The target is a metal-dependent hydrolase from the Terrabacteria group, or possibly one domain of it.

Target sequence: MLTSEERRELMDQIRRLPEQLEALLAEAPAEALYAHPLPGEWSVAQNIHHLADAHMNSFIRLKLILTEDEPTLKPFDQERWAQTADAQAAPVADSLRLLQGLHARWVALLERLDETQWQRRGLHPEVGYLTPEDLLRSYAAHGQAHLDQIARLLAASGQAGQDGGALEE

Starting minibinder sequence: MSERGRALFRRLRRSFRRRPPPFRAFGPMSEGEQRRFVREVLAKIENGQIDELTPEQLAFLIPYV

This is the structural model for those sequences.
């Protein structure tokens, strides 16, 4: 069970993710957002759209856990969601705006949970019972992992330009 | 709760008793590698090849399932 301070630290991590994404992207050329500099991996845009999709699911799961008695949490097929037309082609800005509003409301809700609410749970058919703490811990780490992956993609795009030019020359 | 749901509970509860591989073994994984890992773990759970997940592995899986 997390302490109140540990919960706050993870909430701050979730709160900061949209601005951290914006900071990473501020220096990126537009073509780098849609490139595939690492073979077999998503682009920056696909990662951001996935963050939006996954974190919408987290907020819905949290709301279900808080409003229903041990609800069944619908599994999320992230690969099939990543293949819808918007996940392939939508502007990165659309998902950034979604994340900004979503994360603000998500943290506002988490900050107001009492201890009875923290002890509630829902059943995920594949992984078992999940609490708001399980969601908080998981999705804070998830946001950081995709932030790191986006940084890797942007570095690879800049290095590919340098290394490719140097090696070809 | 379904029989499948009860089986998954037993599997997840047992994962807390094993010493897990370090979560950082997955840290520099590409997104494609992460997706393949998620599919492989879920298949092994369903087939009974994995009885337990570490708390770190469970936290890693939740956003992808």
């Amino acid at each position: 069970m997390l302490t109140s301070e540990e919960r706050r630290e993870l909430m701050d991590q979730i709160r900061r993710l949209p601005e951290q994404l914006e900071a990473l992207l501020a220096e990126a050329p537009a073509e780098a957002l849609y490139a595939h500099p690492l073979p077999g991996e998503w682009s920056v845009a696909q990662n951001i759209h996935h963050l939006a999709d996954a974190h919408m699911n987290s907020f819905i799961r949290l709301k279900l856990i808080l409003t229903e008695d041990e609800p069944t949490l619908k599994p999320f097929d992230q690969e099939r969601w990543a293949q819808t037309a918007d996940a392939q082609a939508a502007p990165v800005a659309d998902s950034l705006r979604l994340l900004q509003g979503l994360h603000a409301r998500w943290v506002a809700l988490l900050e107001r949970l009492d201890e009875t609410q923290w002890q509630r749970r829902g059943l995920h058919p594949e992984v078992g019972y999940l609490t708001p703490e399980d969601l908080l811990r998981s999705y804070a780490a998830h946001g950081q992992a995709h932030l790191d992956q986006i940084a890797r993609l942007l570095a690879a795009s800049g290095q590919a330009g340098q290394d490719g030019g140097a090696l070809e020359e | 709760m379904s029989e499948r749901g009860r089986a998954l509970f037993r599997r997840l509860r047992r994962s807390f008793r094993r010493r897990p591989p370090p979560f950082r073994a997955f840290g520099p994984m590409s997104e494609g590698e992460q997706r393949r890992f998620v599919r492989e773990v879920l298949a092994k759970i369903e087939n009974g090849q994995i009885d337990e997940l570490t708390p770190e592995q469970l936290a890693f899986l939740i956003p992808y399932v």

All structures and binding outcomes here are computed predictions, and none has been measured.

The first round makes the substitutions Glu31Gln/Pro63Trp. In the starting binder, Glu31 in helix 2 rests against target Trp42 and Gln149, while Pro63 in helix 3 meets target Tyr139 and His142. Predicted binding with this pair worsens, so the starting design remains the current lead. The variant cannot be placed reliably on the target, and the effects of lost charge and added bulk cannot be separated.

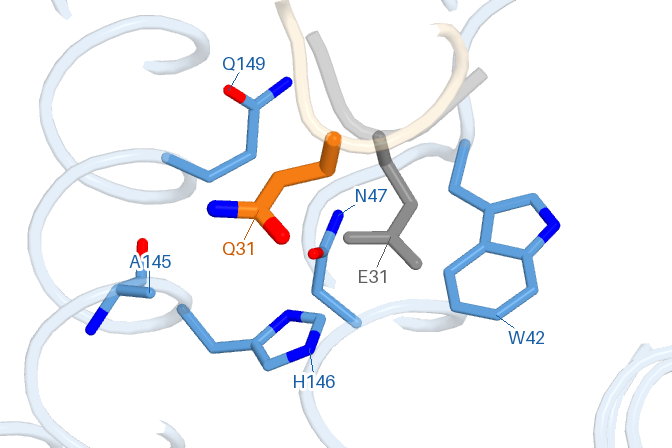
Glu31Gln is overlaid on the earlier pose, with the old side chain gray, the new one orange, and target residues including Trp42 and Gln149 blue. Only one of the repeated predictions is pictured each time, with dashes for its possible hydrogen bonds; the discussion ignores those that don't recur across predictions.

Round 2 shortens two leucines with Leu12Val/Leu42Val. Leu12 in helix 1 contacts target Val127, and Leu42 in helix 2 grazes target Glu126. If both valines are introduced, the prediction is essentially no change, and the current lead stays. The new contacts are uncertain, but neither leucine seems critical at this stage.

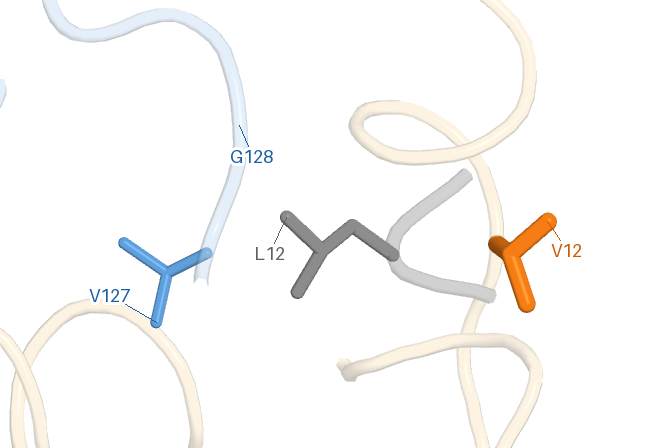
Leu12Val is shown beside target Val127 and Gly128.

Round 3 tests Leu8Arg/Val65Thr. Leu8 in helix 1 has no consistent partner. The terminal Val65 lies against target His124 and Val127, and its backbone hydrogen-bonds to target Arg61 and His124. Predicted affinity shows little departure from the current lead, which is retained. No dependable pose emerges, although threonine's similarity in shape to valine may explain the tolerance.

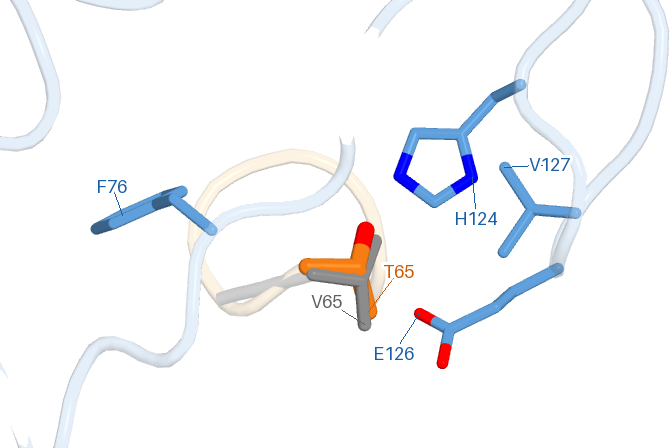
Val65Thr is shown with target Phe76, His124, Glu126 and Val127.

Round 4 alters helix 1 with Phe9Tyr/Leu12Met, where the original residues touch target Leu123 and Val127, respectively. This variant is expected to bind about as well as the current lead and is not kept. Its placement is unresolved, but both substitutions are conservative, preserving an aromatic ring and a nonpolar chain.

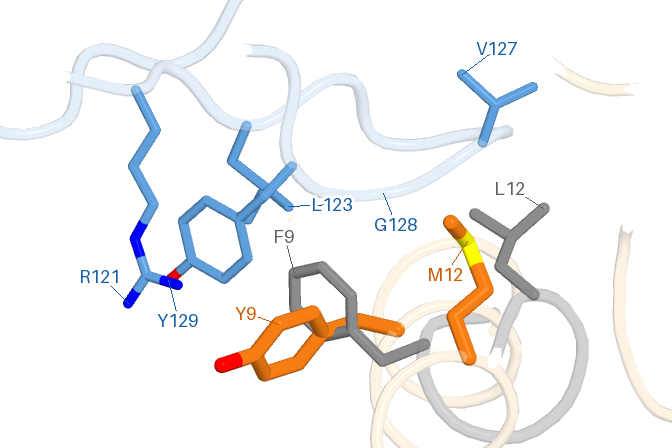
Phe9Tyr/Leu12Met is shown near target Leu123, Val127 and Tyr129.

Round 5 introduces Leu8His/Pro63Leu, replacing the unengaged leucine and the proline beside target Tyr139 and His142. Modelled binding with these substitutions worsens. Losing proline's backbone constraint could matter, but there is no trustworthy pose to support that idea, and His8 may also contribute.

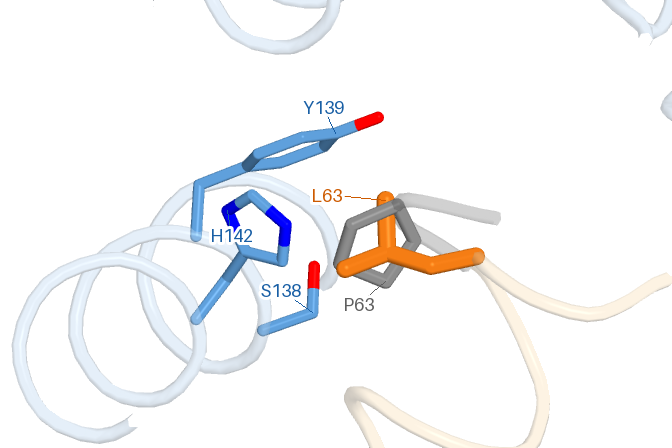
Pro63Leu is shown with target Ser138, Tyr139 and His142.

Round 6, Phe9Trp/Glu31Ala, enlarges the ring next to target Leu123 and trims the side chain next to target Trp42 and Gln149. If both changes are made, computed binding stays about level, and neither is adopted. The contacts cannot be assigned, though the result suggests that binder Glu31 contributes little.

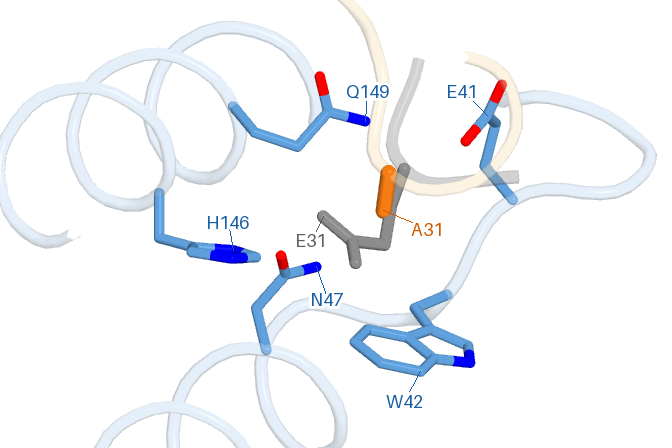
Glu31Ala is shown near target Glu41, Trp42 and Gln149.

Round 7 combines Glu31Arg/Tyr64Phe. Glu31 lies against target Trp42 and Gln149, while Tyr64 in helix 3 contacts target His50, Gln78 and His142 and hydrogen-bonds to His146. Predicted affinity rises far above that of the current lead, and this variant takes its place.

The binder shifts. Arg31 keeps the contact with target Trp42, forms a salt bridge to Glu79 and hydrogen-bonds through its backbone to Glu41, while Phe64 only brushes target Phe76 and Gln78. Binder Leu58 and Ala59 gain contacts with target Asp134 and Arg137, respectively, as binder Ser30, Arg35 and Arg39 lose interactions. A positive side chain plausibly suits the acidic surroundings of target Trp42, but removing the tyrosine hydroxyl may also favor the new pose.

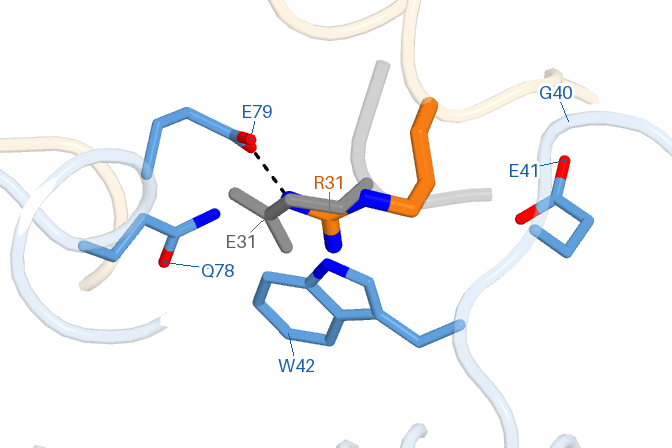
Glu31Arg is shown near target Glu41, Trp42 and Glu79, with the old binder laid onto the new pose.

Round 8 tries Gly27Arg/Pro63Trp. Gly27 occupies a binder loop without a stable target contact, and Pro63 still meets target Tyr139 and His142. This variant is predicted to bind much more weakly, and its position on the target is uncertain. Replacing glycine may restrict the loop, so the decline cannot be assigned to tryptophan alone.

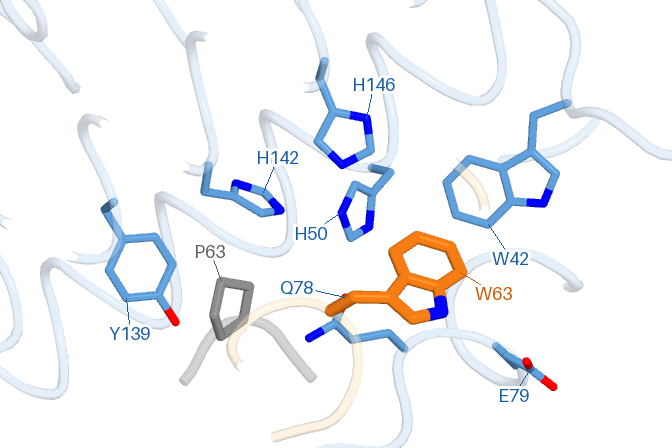
Pro63Trp is shown among target residues including Trp42, Tyr139, His142 and His146.

Round 9 makes Arg31Val/Val65Tyr. Arg31 engages target Glu41, Trp42 and Glu79. Val65 sits against target His124 and Val127, with backbone hydrogen bonds to Arg61, Phe76 and His124. Computed binding with this pair worsens sharply. No reliable pose is available, but valine cannot form the salt bridge, and tyrosine may crowd the terminal site.

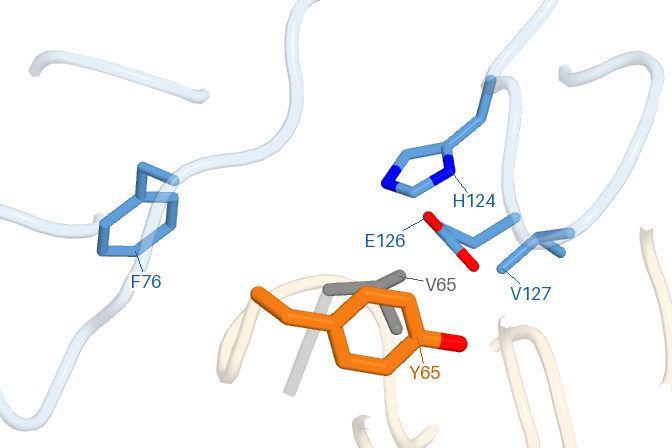
Val65Tyr is shown with target Phe76, His124, Glu126 and Val127.

Round 10 tests Arg31Glu/Leu58Phe. Arg31 pairs with target Glu79, and Leu58 in helix 3 touches target Val127, Leu130 and Asp134. If these substitutions are introduced, the prediction is a large impairment. Charge reversal or a poorly accommodated ring could be responsible, and the geometry is too uncertain to distinguish them.

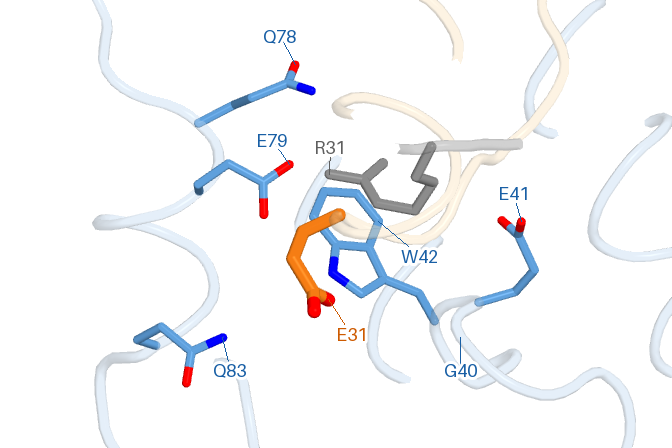
Arg31Glu is overlaid on the earlier pose near target Glu41, Trp42 and Glu79.

Round 11 changes helix 3 with Ala59Ser/Ile62Lys. Ala59 contacts target Arg137 and Ser138, and Ile62 lies across target Leu130, Asp134, Ser138 and Tyr139. Expected affinity falls far below that of the current lead. The new contacts are unknown, but both substitutions add polarity, and burying lysine near target Leu130 and Tyr139 would probably be costly.

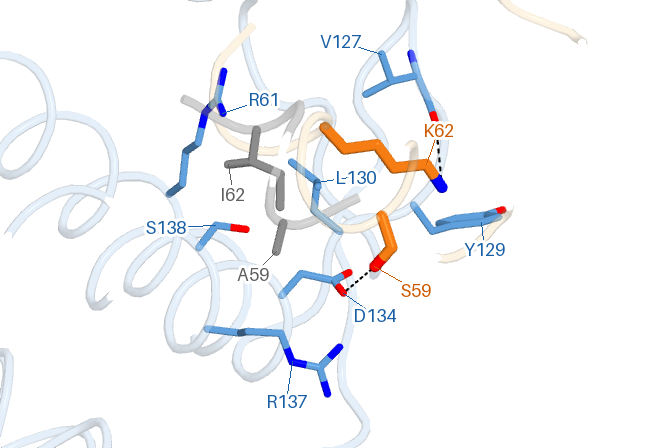
Ala59Ser/Ile62Lys is shown near target Leu130, Asp134, Arg137 and Ser138.

Round 12 introduces Leu53Val/Phe64Glu. The loop residue Leu53 skims target Val127, and Phe64 makes light contact with target Phe76 and Gln78. This variant is modelled as a much poorer binder, with no well-defined pose. Such slight original contacts do not explain the size of the loss.

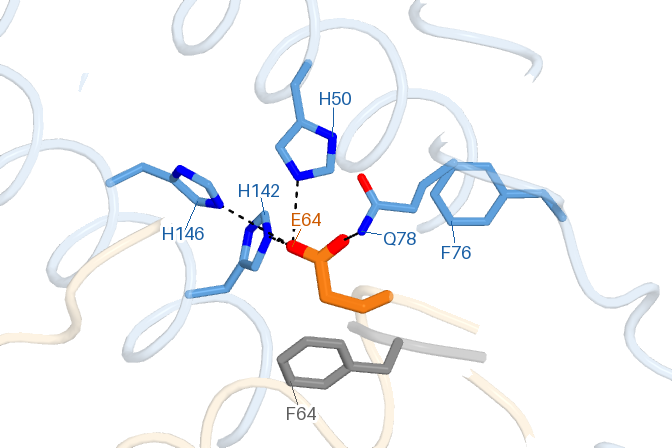
Phe64Glu is shown near target His50, Phe76, Gln78 and His142.

Round 13 makes Leu42Arg/Phe64Leu. Binder Leu42 is just within reach of target Glu126 and Val127, as Phe64 is of target Phe76 and Gln78. Predicted binding with this pair worsens greatly, and the pose is again unresolved. Together with round 12, this may indicate a preference for phenylalanine at position 64, although neither round isolates it.

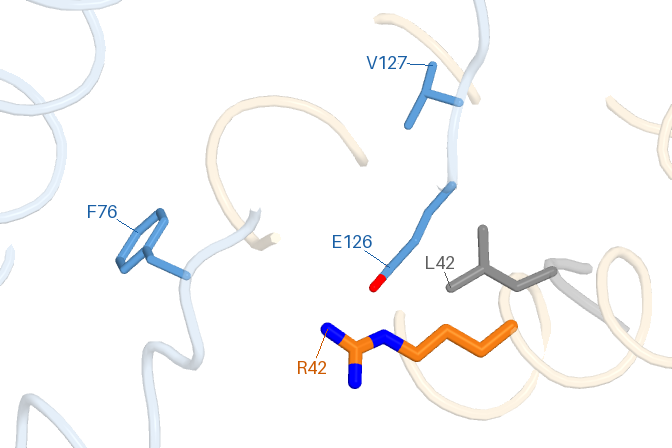
Leu42Arg is shown with target Phe76, Glu126 and Val127.

Round 14 reverses two charges with Arg24Glu/Arg31Glu. The loop residue Arg24 grazes target Gln144, while Arg31 engages target Glu41, Trp42 and Glu79. If both glutamates are introduced, binding is expected to stay about the same, so the current lead stands.

In a shifted pose, Glu24 brushes target Asp148 and Glu31 has no lasting partner. Binder Leu8 and Arg11 now reach target Glu126, the latter through a salt bridge, and binder Pro22 meets target Ala145. These gains may offset the losses, which suggests that the value of Arg31 depends on the pose.

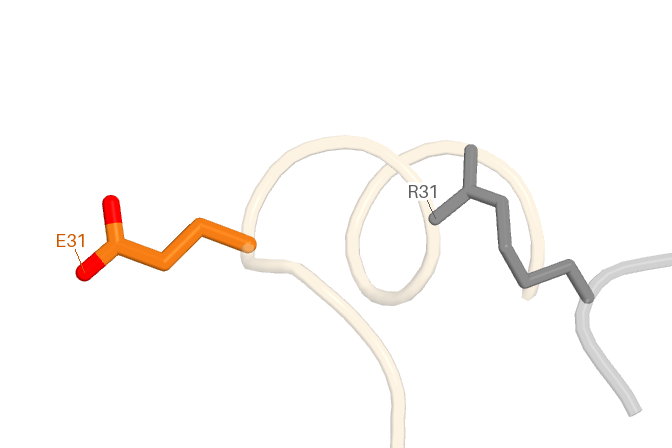
Arg31Glu is shown with the old binder laid onto the new pose and no target residue close enough to draw.

Round 15 combines Leu58Arg/Pro63Trp. Leu58 contacts target Val127, Leu130 and Asp134, and Pro63 contacts target Tyr139 and His142. Computed affinity improves greatly, and the variant becomes the current lead.

Arg58 forms a salt bridge with target Asp134 and a hydrogen bond to the backbone of Tyr129. Trp63 spreads over target Ser138, Ala141, His142 and Ala145, hydrogen-bonding to both the side chain and backbone of Ser138. The pose shifts, bringing binder Arg4 to target Pro125 and binder Leu8 and Arg11 to target Glu126, while Arg31 loses its earlier partners. Charge pairing and a broad ring capable of hydrogen bonding plausibly suit this surface. Because Pro63Trp also appears in the poorer variants of rounds 1 and 8, any benefit seems to depend on the accompanying residues.

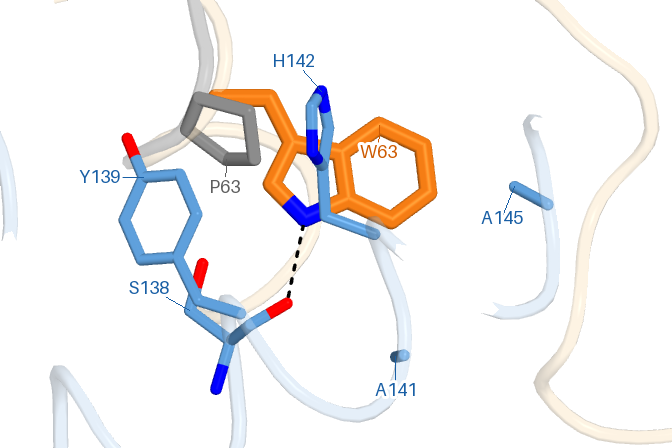
Pro63Trp is shown with target Ser138, Tyr139, Ala141, His142 and Ala145.

Round 16 tests Arg19Asp/Phe64Asn. The loop residue Arg19 rests on target Trp42, and Phe64 now lies against target Gln78. This variant is predicted to bind far less well. Asp19 only grazes target Glu41, Asn64 hydrogen-bonds to target Gln78, and binder Trp63 loses a hydrogen bond to target Ser138. New contacts from binder Arg18 and Pro22 apparently do not compensate. Bringing like charges together and removing the aromatic ring are both plausible costs.

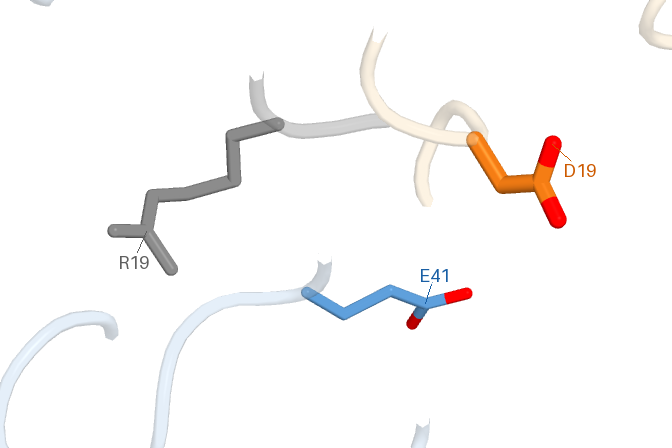
Arg19Asp is shown beside target Glu41, with the old binder laid onto the new pose.

Round 17 makes Arg4Glu/Trp63Pro. Arg4 in helix 1 touches target Pro125 and Glu126 and hydrogen-bonds to the Pro125 backbone, while Trp63 covers the target helix from Ser138 to Ala145. Modelled binding with this pair worsens. Glu4 disengages, Pro63 returns to target Tyr139 and His142, and binder Phe26 leaves target Ala141. Proline's smaller footprint may contribute, as may repulsion between Glu4 and target Glu126.

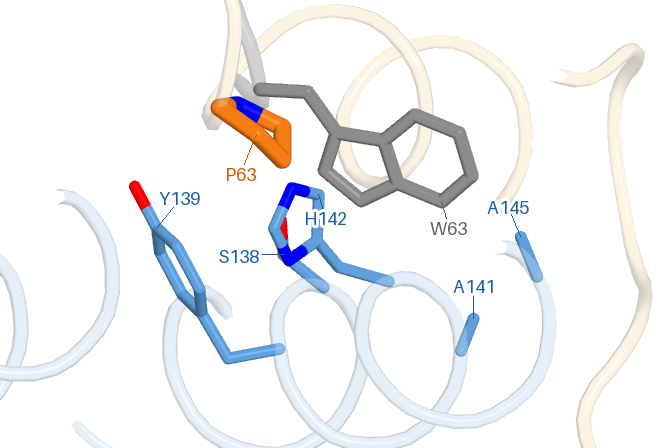
Trp63Pro is shown with target Ser138, Tyr139, Ala141, His142 and Ala145.

Round 18 introduces Pro28Ala/Ile62Leu. The loop residue Pro28 has no regular target partner, whereas Ile62 contacts target Leu130, Asp134, Ser138 and Tyr139. If both are replaced, the predicted result is a severe impairment.

Ala28 remains unengaged. Leu62 keeps a backbone hydrogen bond to target Tyr139 but now lies against Val127, Leu130 and Ser138, and binder Arg4, Phe26 and Trp63 all lose interactions. Isoleucine's branching may seat helix 3 more snugly, or proline may hold the loop in a useful shape.

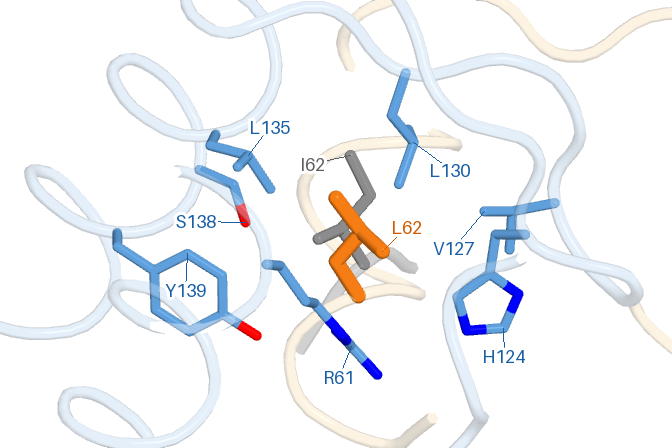
Ile62Leu is shown near target Val127, Leu130, Ser138 and Tyr139.

Round 19 tests Phe64Tyr/Val65Leu. Phe64 touches target Gln78, and Val65 touches target His124 and Val127 while its backbone bonds to Arg61, Phe76 and His124. Predicted affinity declines steeply from the current lead.

Tyr64 adds a backbone hydrogen bond to target Gln78. Leu65 preserves the terminal hydrogen bonds but exchanges target Val127 for Glu126. As the pose shifts, Arg31 regains target Trp42 and Glu79, while Arg4, Leu8 and Arg11 lose interactions with target Pro125 and Glu126. The larger terminal residues may displace helix 1, though their separate effects are unknown.

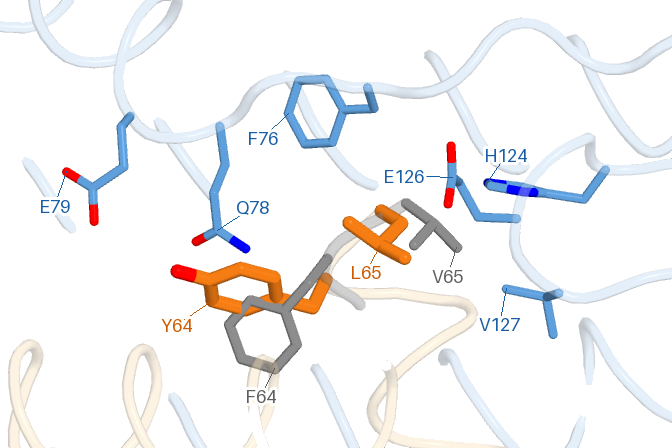
Phe64Tyr/Val65Leu is shown near target Phe76, Gln78, His124, Glu126 and Val127.

The best design overall is that of round 15, which carries Glu31Arg/Leu58Arg/Pro63Trp/Tyr64Phe and is predicted to bind far better than the starting design.

Final sequence: MSERGRALFRRLRRSFRRRPPPFRAFGPMSRGEQRRFVREVLAKIENGQIDELTPEQRAFLIWFV

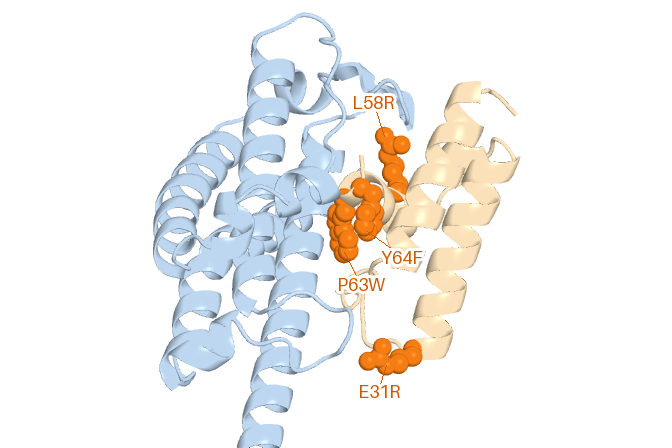
The whole final complex is shown with the target pale blue, the binder pale orange, and side chains that differ from the start as orange spheres.

The predictions favor an interface carried by the binder's helix 3 and C-terminus. Arginine at position 58 pairs with target Asp134, a small alanine at 59 fits against Arg137 and Ser138, and isoleucine at 62 covers Leu130 and Tyr139. Tryptophan at 63, in company with Arg58, spans the target helix from Ser138 to Ala145. Phenylalanine at 64 meets target Gln78, and a compact valine at 65 fits against target His124 and Val127 while its backbone makes hydrogen bonds. Support comes from binder Arg4, Leu8 and Arg11 around target Pro125 and Glu126, and from binder Arg19 on target Trp42. Arg31 is carried forward but no longer forms part of the modelled interface.

The predictions disfavor acidic residues at binder positions 4 and 19, added polarity at 59 and 62, replacement of Phe64, and extra bulk at 65. Even leucine for Ile62 calls for caution. Since every substitution is tested with a partner, these preferences are inferences, and they apply best to a pose in which helices 1 and 3 engage the target together.